# Side-chain changes in a nanobody designed against Cpp29

The target was Cpp29 from Helicobacter.

Target sequence: MFGTRFELDEEKILREDIYDLDEMYAKIEELATKRAGLTKVSKNHYEFRGEKNAQAHLGILVFNCLKHCDWFAKNVKSWDWLGDSNNPNYVGDLIALFQKDKDNEIWQNRQ

Starting nanobody, with sequential numbering: QVQLVESGGGLVQTGGSLRLSCAASGRTSGIVLLGWFRQAPGKEREFVSSIRRSIPITFYANSVKGRFTISRDNAKNTVYLQMNSLKAEDTAVYYCAAMLDESDDYYSPKVYAYWGQGTQVTVSS

In silico complex, binder last:
Amino acid sequence: MFGTRFELDEEKILREDIYDLDEMYAKIEELATKRAGLTKVSKNHYEFRGEKNAQAHLGILVFNCLKHCDWFAKNVKSWDWLGDSNNPNYVGDLIALFQKDKDNEIWQNRQ
Amino acid sequence: QVQLVESGGGLVQTGGSLRLSCAASGRTSGIVLLGWFRQAPGKEREFVSSIRRSIPITFYANSVKGRFTISRDNAKNTVYLQMNSLKAEDTAVYYCAAMLDESDDYYSPKVYAYWGQGTQVTVSS
Repeated sequence: MFGTRFELDEEKILREDIYDLDEMYAKIEELATKRAGLTKVSKNHYEFRGEKNAQAHLGILVFNCLKHCDWFAKNVKSWDWLGDSNNPNYVGDLIALFQKDKDNEIWQNRQ
Repeated sequence: QVQLVESGGGLVQTGGSLRLSCAASGRTSGIVLLGWFRQAPGKEREFVSSIRRSIPITFYANSVKGRFTISRDNAKNTVYLQMNSLKAEDTAVYYCAAMLDESDDYYSPKVYAYWGQGTQVTVSS
């Protein structure tokens, strides 16, 4: 089963007061469920899962949507790709992945 | 434009091993999956294995699980298929293919935009 899991820096978001925290969660949920077709599975640690062949749905959410969102990049504390067809316990650090691309302005300047 | 070039095919005995390579060139940054299909005489092209370019997430047809291993070398834009414990039913032309648009139908040739010319693998008893 494939999924993604993230944790927002809620203290930073509330302190800076640039973005509304509830609207940010609502936007992520919209992208994950309506655009990407994933299912929310956790209220306290946001996690979205798909069915057996949902790798493309995760790819849409991760690479086509959230990767390009500076508001997400600036405020996410952890972000993981979950699962592999040969290793259901696989965890891939997406923040580290995107920071390796030195030309990715959003992820290089996320702070 | 993406170009795919396979190598490593040949004649091998049952139980033997071969390692196929697929070198990708051109605008490779847009590739979602690189993978292998095969086609035996009189049969349709069937999925063998694929790997995501950005994250090392792999997929295998049930018929090859445990015997074949897909891997990549992103520095060389090259994908490898290590084929062990080869059987007569593995005899086919093996094609490298690239998927550029996200699709859960990764097992279908229809979602792959670019193809190599193929390399023959023959397993004799």

All structures and effects described here came from computational prediction, and none was confirmed by experiment.

## p.Arg52Tyr, p.Ser54Lys and p.Thr58Ile

The variant combining p.Arg52Tyr, p.Ser54Lys and p.Thr58Ile in CDR2 scored far below the starting design, which remained the current lead. Originally, binder Arg52 hydrogen-bonded to target Gln55, and Ser54 lay against target Phe63. Binder Thr58 formed hydrogen bonds with the target's Asp84–Asn86 loop. The variant could not be placed reliably on the target, so the responsible change was unclear.

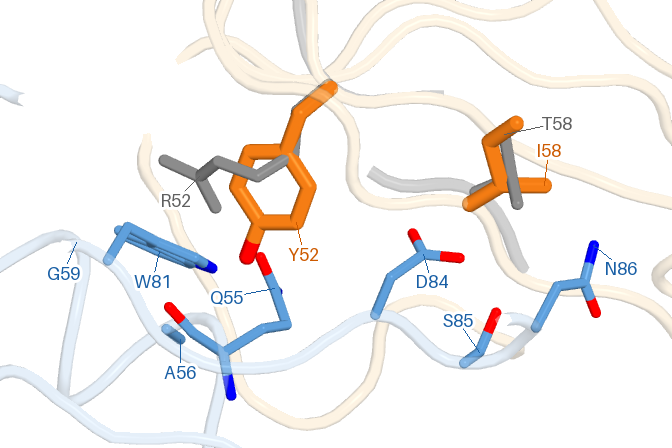
Changes p.Arg52Tyr and p.Thr58Ile, overlaid on the earlier pose near target Gln55, Trp81 and Asn86, with old side chains gray, new ones orange and target residues blue. Each close-up shows one of several predicted models, with close polar atoms joined by dashes; some don't hold up in repeat predictions, and the text doesn't count them.

## p.Pro56Tyr, p.Ile57Tyr and p.Tyr106Trp

Together, p.Pro56Tyr, p.Ile57Tyr and p.Tyr106Trp were expected to reduce affinity sharply. Binder Ile57 had nestled among target Phe2, Trp81, Asp84 and Tyr90, while binder Pro56 and Tyr106 only grazed the surface. Three larger side chains may have crowded the interface, but no dependable pose emerged to show this.

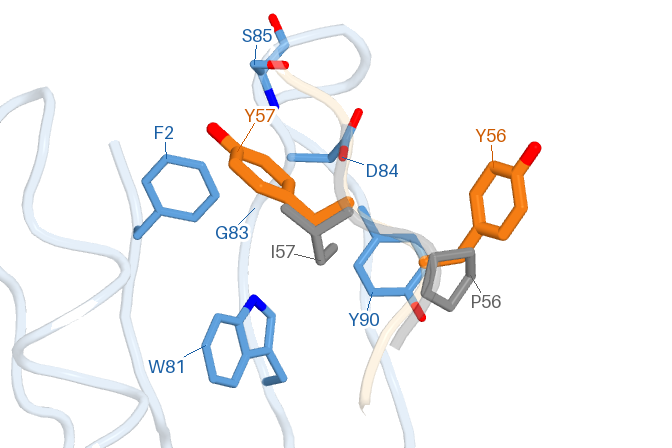
Changes p.Ile57Tyr and p.Pro56Tyr, overlaid on the earlier pose near target Phe2, Trp81 and Tyr90.

## p.Glu102His

On its own, p.Glu102His in CDR3 scored far below the current lead. The binder's glutamate had rested on the helical target residues Ala56, Gly59 and Ile60. With histidine the pose became uncertain, suggesting that a rigid ring suited this surface less well than a flexible chain.

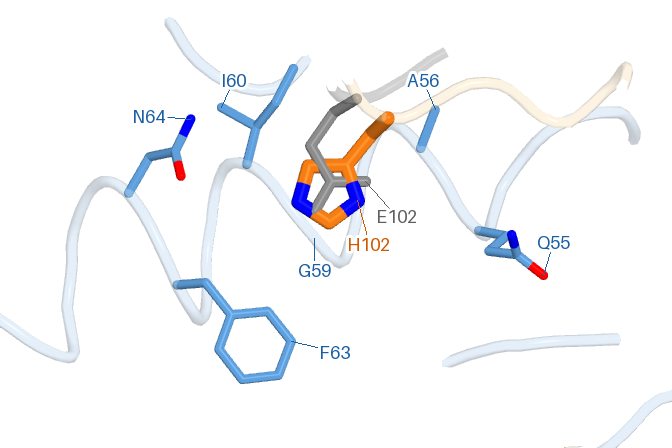
Change p.Glu102His beside target Ala56, Gly59 and Ile60.

## p.Arg52Tyr and p.Glu102Asp

A large loss of affinity was predicted for p.Arg52Tyr with p.Glu102Asp. Aspartate preserved the charge at binder position 102 but shortened the chain lying on the target helix, while tyrosine replaced the arginine bonded to target Gln55. No credible complex was obtained, and the two effects could not be separated.

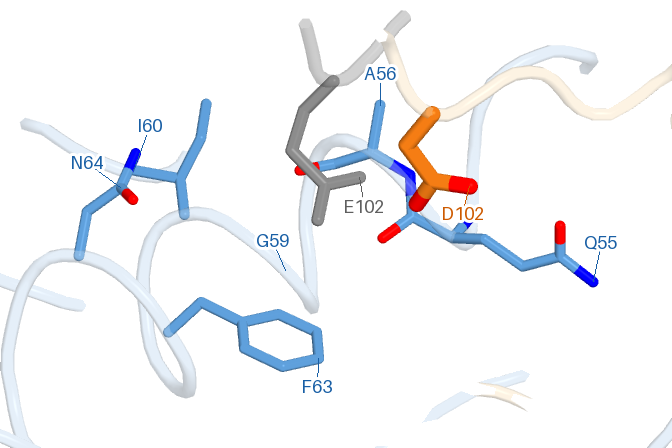
Change p.Glu102Asp beside target Ala56, Gly59 and Ile60.

## p.Ile57Phe, p.Ser103Tyr and p.Asp104Gly

The variant carrying p.Ile57Phe, p.Ser103Tyr and p.Asp104Gly scored far below the current lead. Binder Asp104 had hydrogen-bonded to target His57 and the Ala56 backbone, and binder Ser103 had made a backbone hydrogen bond with target Gln55. Glycine removed the side chain from one anchor while two aromatic rings were added elsewhere. The unresolved pose left each contribution unknown.

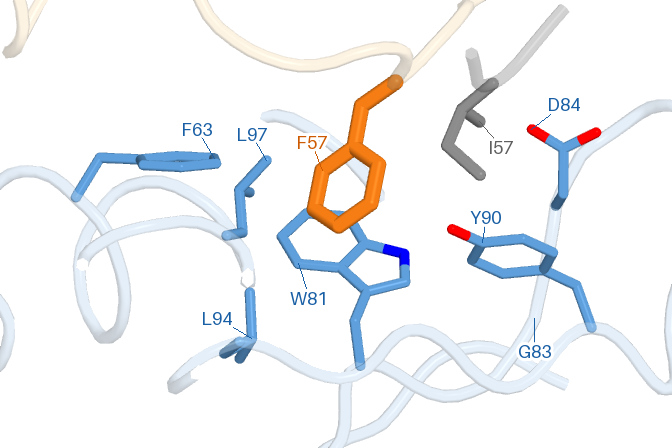
Change p.Ile57Phe near target Trp81, Asp84 and Tyr90.

## p.Ile57Met

The single change p.Ile57Met was expected to reduce affinity greatly. Methionine kept the hydrophobic character of the binder residue facing target Phe2, Trp81 and Tyr90, yet gave no reliable pose. Shape or rigidity therefore appeared to matter at this site as well.

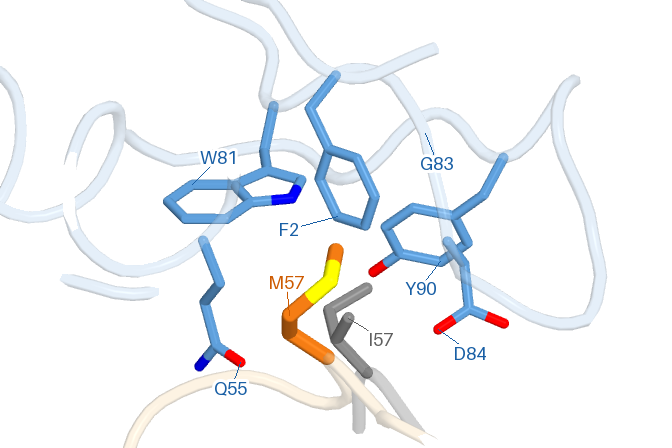
Change p.Ile57Met near target Phe2, Trp81 and Tyr90.

## p.Ser54Ile

With p.Ser54Ile, the nanobody scored above the starting design and became the current lead. Serine had touched only target Phe63, whereas isoleucine retained that contact and also reached target Leu97. A larger, nonpolar side chain plausibly covered these hydrophobic helix residues better than a small hydroxyl-bearing one.

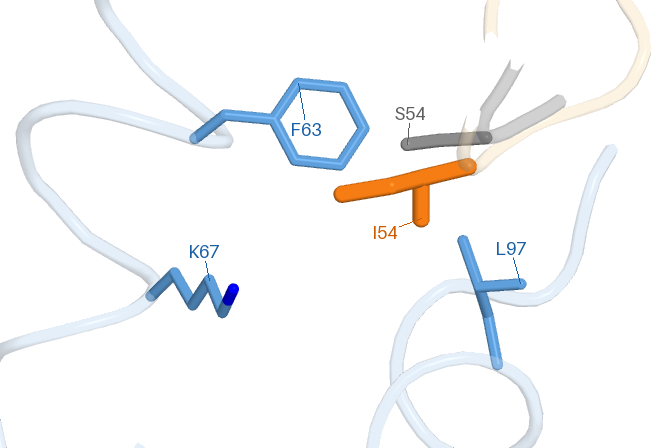
Change p.Ser54Ile beside target Phe63 and Leu97.

## p.Ile55Leu

The neighbouring change p.Ile55Leu scored below the current lead. Both isomers contacted target Phe63, Trp81 and Leu97. Elsewhere, binder Pro56 settled against target Tyr90, but the backbone hydrogen bond between binder Ser103 and target Gln55 disappeared. Moving the side-chain branch may have subtly altered how the nanobody sat.

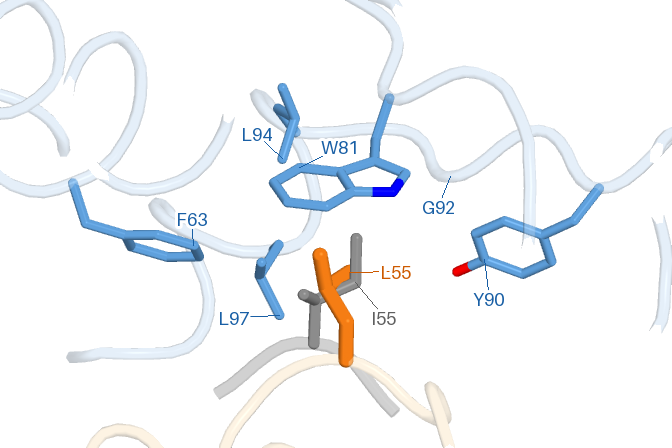
Change p.Ile55Leu among target Phe63, Trp81 and Leu97.

## p.Leu33Met, p.Arg52Lys and p.Ile54Val

In combination, p.Leu33Met, p.Arg52Lys and p.Ile54Val were predicted to reduce affinity severely. Binder Leu33, in CDR1, had only brushed target Gln55. Lysine lacked the flat guanidinium group of binder Arg52, and valine shortened the side chain spanning target Phe63 and Leu97. Although each change was conservative, together they left no trustworthy pose to interpret.

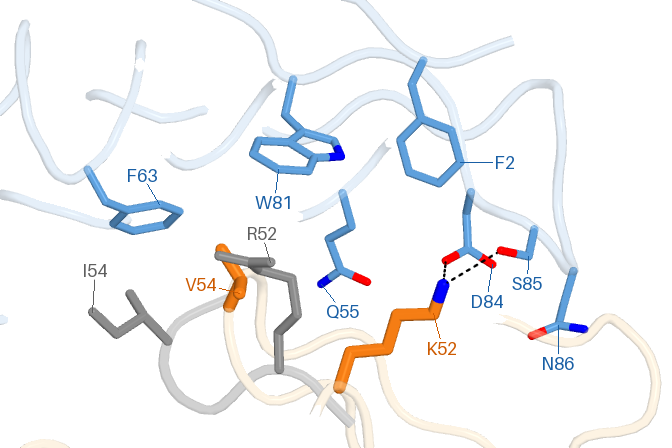
Changes p.Arg52Lys and p.Ile54Val near target Gln55, Phe63 and Trp81.

## p.Glu102Tyr

Introducing p.Glu102Tyr gave a variant that scored far below the current lead. As with histidine, the packing of binder Glu102 on target Ala56, Gly59 and Ile60 gave way to an uncertain pose. The two results suggested that there was little room for a ring against this helix.

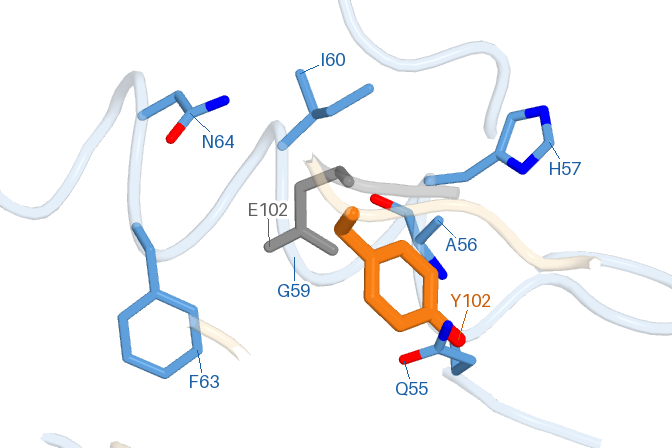
Change p.Glu102Tyr, overlaid on the earlier pose beside target Ala56, Gly59 and Ile60.

## p.Thr28Ile, p.Arg52Tyr and p.Ile57Phe

The set p.Thr28Ile, p.Arg52Tyr and p.Ile57Phe was expected to enhance affinity, and this variant became the current lead. Binder Tyr52 lay against target Gln55 and Phe63, giving up arginine's hydrogen bond and its contact with target Trp81. Binder Phe57 kept target Phe2, Trp81 and Asp84 as neighbours and exchanged Tyr90 for Gln55 and Gly83.

The pose shifted and brought CDR1 into the interface. Binder position 28, previously without a stable contact, made a backbone hydrogen bond with target Asp103, and binder Ser29 engaged target Lys67, Asp101 and Asp103. In exchange, binder Ile54 left target Leu97, and binder Thr58 lost its bonds to target Asp84 and Asn86. No single change could be credited. Both aromatic changes had appeared in low-scoring variants, so their value probably depended on the accompanying residues.

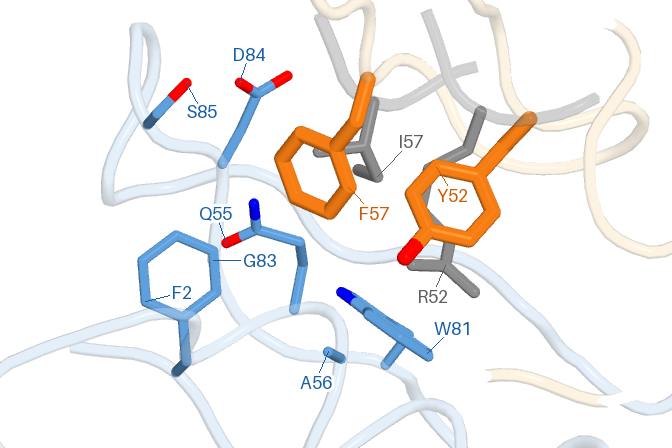
Changes p.Ile57Phe and p.Arg52Tyr near target Phe2, Gln55 and Trp81.

## p.Tyr52Phe, p.Ile54Thr and p.Tyr106Phe

The variant with p.Tyr52Phe, p.Ile54Thr and p.Tyr106Phe scored far below the current lead. It removed hydroxyls from binder Tyr52 and the peripheral Tyr106, and made position 54 smaller and more polar where isoleucine now met target Phe63 and Phe98. Poorer hydrophobic packing was one possible cause, but the pose was too uncertain to tell.

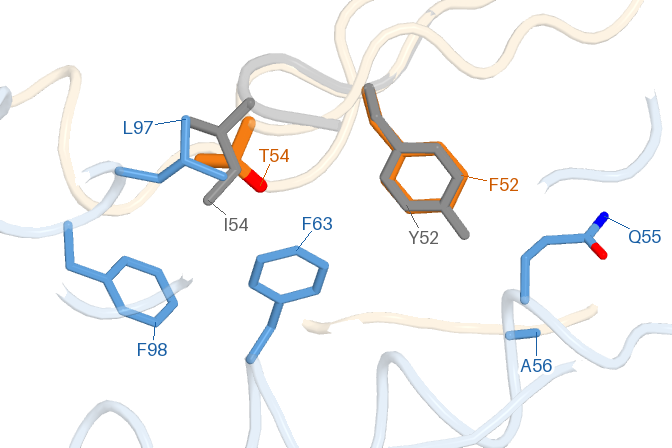
Changes p.Ile54Thr and p.Tyr52Phe, overlaid on the earlier pose near target Gln55, Phe63 and Phe98.

## p.Pro56Leu and p.Phe57Tyr

Pairing p.Pro56Leu with p.Phe57Tyr was expected to reduce affinity. Binder Leu56 lost proline's contact with target Tyr90. Binder Tyr57 gained a hydrogen bond to target Gln55 but no longer touched Trp81 or Gly83. Binder Ile54 regained target Leu97, while binder Ile55 left target Phe63. The new polar bond apparently did not compensate for the lost packing on aromatic residues.

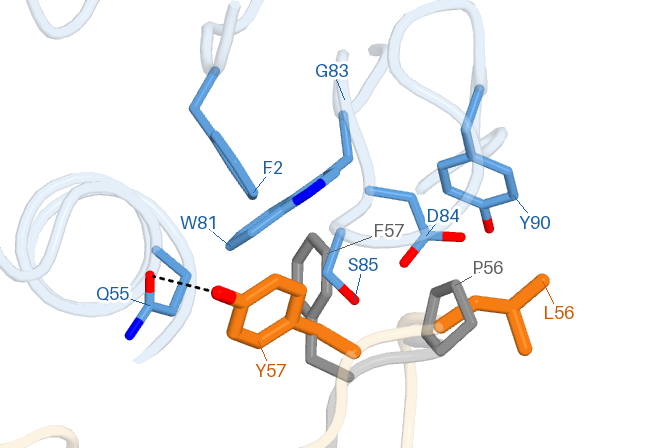
Changes p.Phe57Tyr and p.Pro56Leu near target Gln55, Trp81 and Tyr90.

## p.Arg27Asn

The CDR1 change p.Arg27Asn scored below the current lead. Binder Arg27 had made only marginal contact with target Asp103, and asparagine made no lasting contact. Binder Ile28 and Ser29 also lost their backbone bonds to that aspartate, and Ser29 left target Asp101, although binder Ile54 recovered target Leu97. The positive charge may have helped hold CDR1 near this acidic loop.

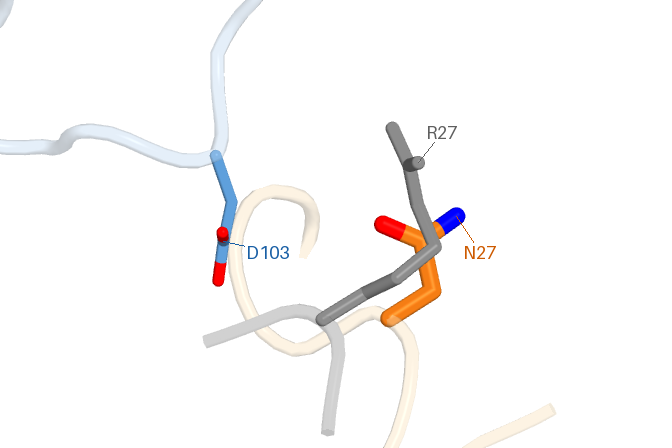
Change p.Arg27Asn beside target Asp103.

## p.Asp101Arg and p.Asp104Glu

The CDR3 pair p.Asp101Arg and p.Asp104Glu scored above the current lead and replaced it. In the shifted pose, binder Asp104 had merely rested on target Asn53, whereas the longer glutamate hydrogen-bonded to both Asn53 and His57. Binder Arg101 packed against target Asn64, which aspartate had scarcely reached, but brought a like charge near target Arg35. The added hydrogen bonds offered a plausible explanation, though neither change was tested alone.

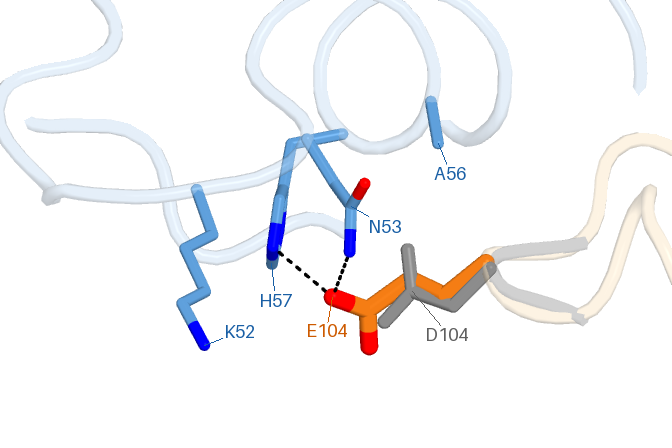
Change p.Asp104Glu beside target Asn53 and His57.

## p.Arg53Tyr, p.Ile54Arg and p.Tyr106Ser

A steep fall in affinity was predicted for p.Arg53Tyr, p.Ile54Arg and p.Tyr106Ser together. Tyrosine could not maintain the salt bridge from binder Arg53 to target Asp101, and arginine placed a charge where binder Ile54 had met target Phe63 and Phe98. Binder Tyr106 had contributed little contact. Either CDR2 change could have been costly, but no reliable pose distinguished them.

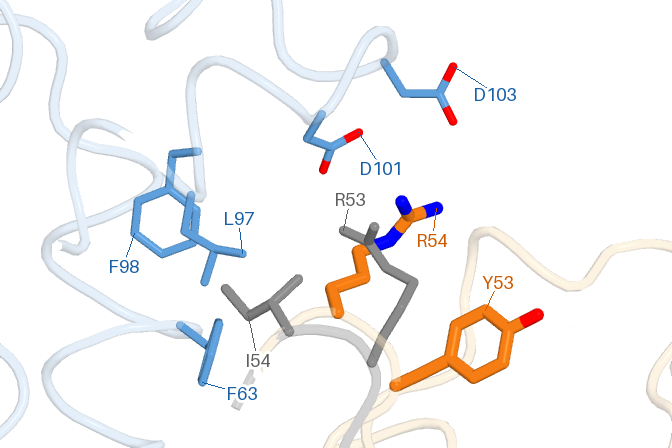
Changes p.Ile54Arg and p.Arg53Tyr near target Phe63, Phe98 and Asp101.

## p.Glu102Ala and p.Asp105Glu

The combination of p.Glu102Ala and p.Asp105Glu scored below the current lead. Binder Ala102 kept the backbone bond to target Asn64 and the packing on Gly59 and Ile60, but lost Ala56. Binder position 105 had no consistent target contact with either residue. Binder Tyr52 and Ile54 gained packing, while CDR1 lost contacts with target Asp101 and Asp103. Alanine thus seemed to fit the helix but cover less of it.

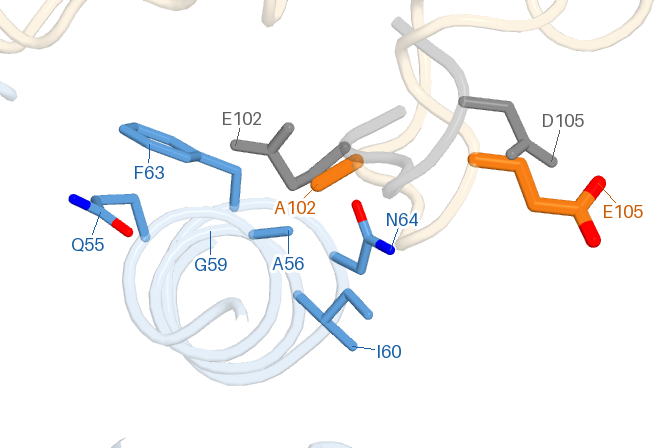
Changes p.Glu102Ala and p.Asp105Glu, with target Ala56, Gly59, Ile60 and Asn64.

## p.Gly30Ser, p.Arg101Glu and p.Lys110Ser

The variant bearing p.Gly30Ser, p.Arg101Glu and p.Lys110Ser scored level with the current lead, which was retained. Binder position 30 still only skimmed target Lys67, and position 110 still lacked a stable contact. Binder Glu101 removed the like-charge pairing with target Arg35 but gave up most of the contact with Asn64. These effects may have cancelled, or position 101 may have mattered little.

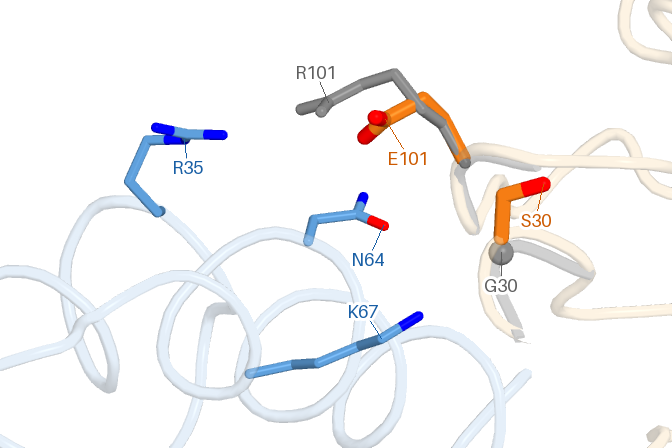
Changes p.Arg101Glu and p.Gly30Ser near target Arg35, Asn64 and Lys67.

## p.Ser29Arg and p.Phe57Thr

Combining p.Ser29Arg with p.Phe57Thr was expected to reduce affinity substantially. Binder Arg29 kept the backbone bond to target Lys67 but lost serine's contacts with Asp101, Asp103 and Asn104. Binder Thr57 hydrogen-bonded to target Asp84, yet lost the ring's packing on Gln55, Trp81 and Gly83. Binder Ile28, Tyr52 and Ile55 each lost a contact too, suggesting that both CDR1 and CDR2 had loosened.

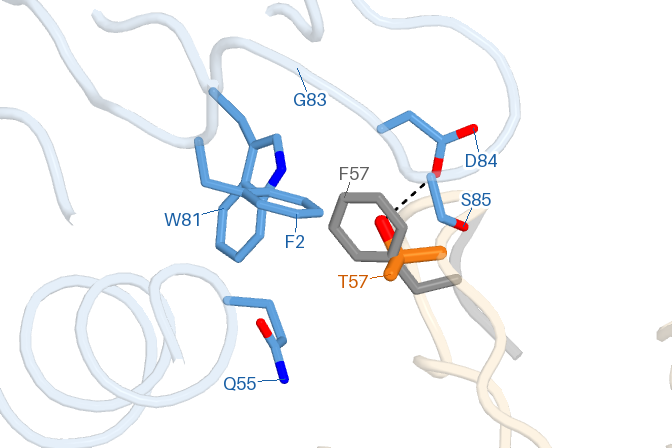
Change p.Phe57Thr near target Phe2, Trp81 and Asp84.

## The final design

The best design carried p.Thr28Ile, p.Arg52Tyr, p.Ser54Ile, p.Ile57Phe, p.Asp101Arg and p.Asp104Glu. It scored far above the starting nanobody, and its interface was modelled with confidence.

Final sequence: QVQLVESGGGLVQTGGSLRLSCAASGRISGIVLLGWFRQAPGKEREFVSSIYRIIPFTFYANSVKGRFTISRDNAKNTVYLQMNSLKAEDTAVYYCAAMLRESEDYYSPKVYAYWGQGTQVTVSS

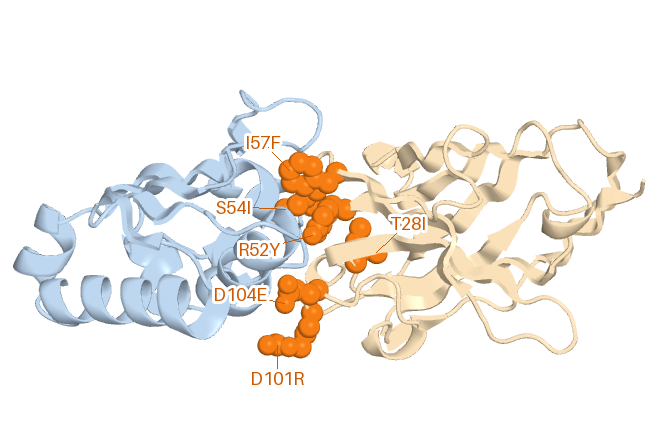
The final complex, with the target pale blue, the binder pale orange and side chains that differ from the start shown as orange spheres.

## What the predictions favored against Cpp29

The predictions favored a largely hydrophobic CDR2 over the target's aromatic residues. Binder Ile54 covered target Phe63 and Phe98, Ile55 met Phe63 and Trp81, and Pro56 rested on Tyr90. Binder Tyr52 and Phe57, adopted together with Ile28, supplied rings against target Gln55, with Phe57 also reaching Phe2 and Trp81. Leucine at position 55 and methionine at 57 were each disfavored alone. Smaller or charged replacements for Ile54, and hydroxyl-bearing residues at 57, appeared only in combinations that scored lower.

Around this core, the predictions favored well-placed polar contacts. In CDR1, the small binder Ser29 and the backbone of Ile28 engaged target Asp103, apparently supported by binder Arg27. Binder Arg53 paired with target Asp101. In CDR3, binder Glu102 lay along target Ala56, Gly59 and Ile60, and binder Glu104 reached target Asn53 and His57, while position 101 seemed to accept either charge.

The clearest things to avoid were a ring at binder position 102, loss of the arginine at 27, and combinations that traded packing on target Trp81 for a new hydrogen bond.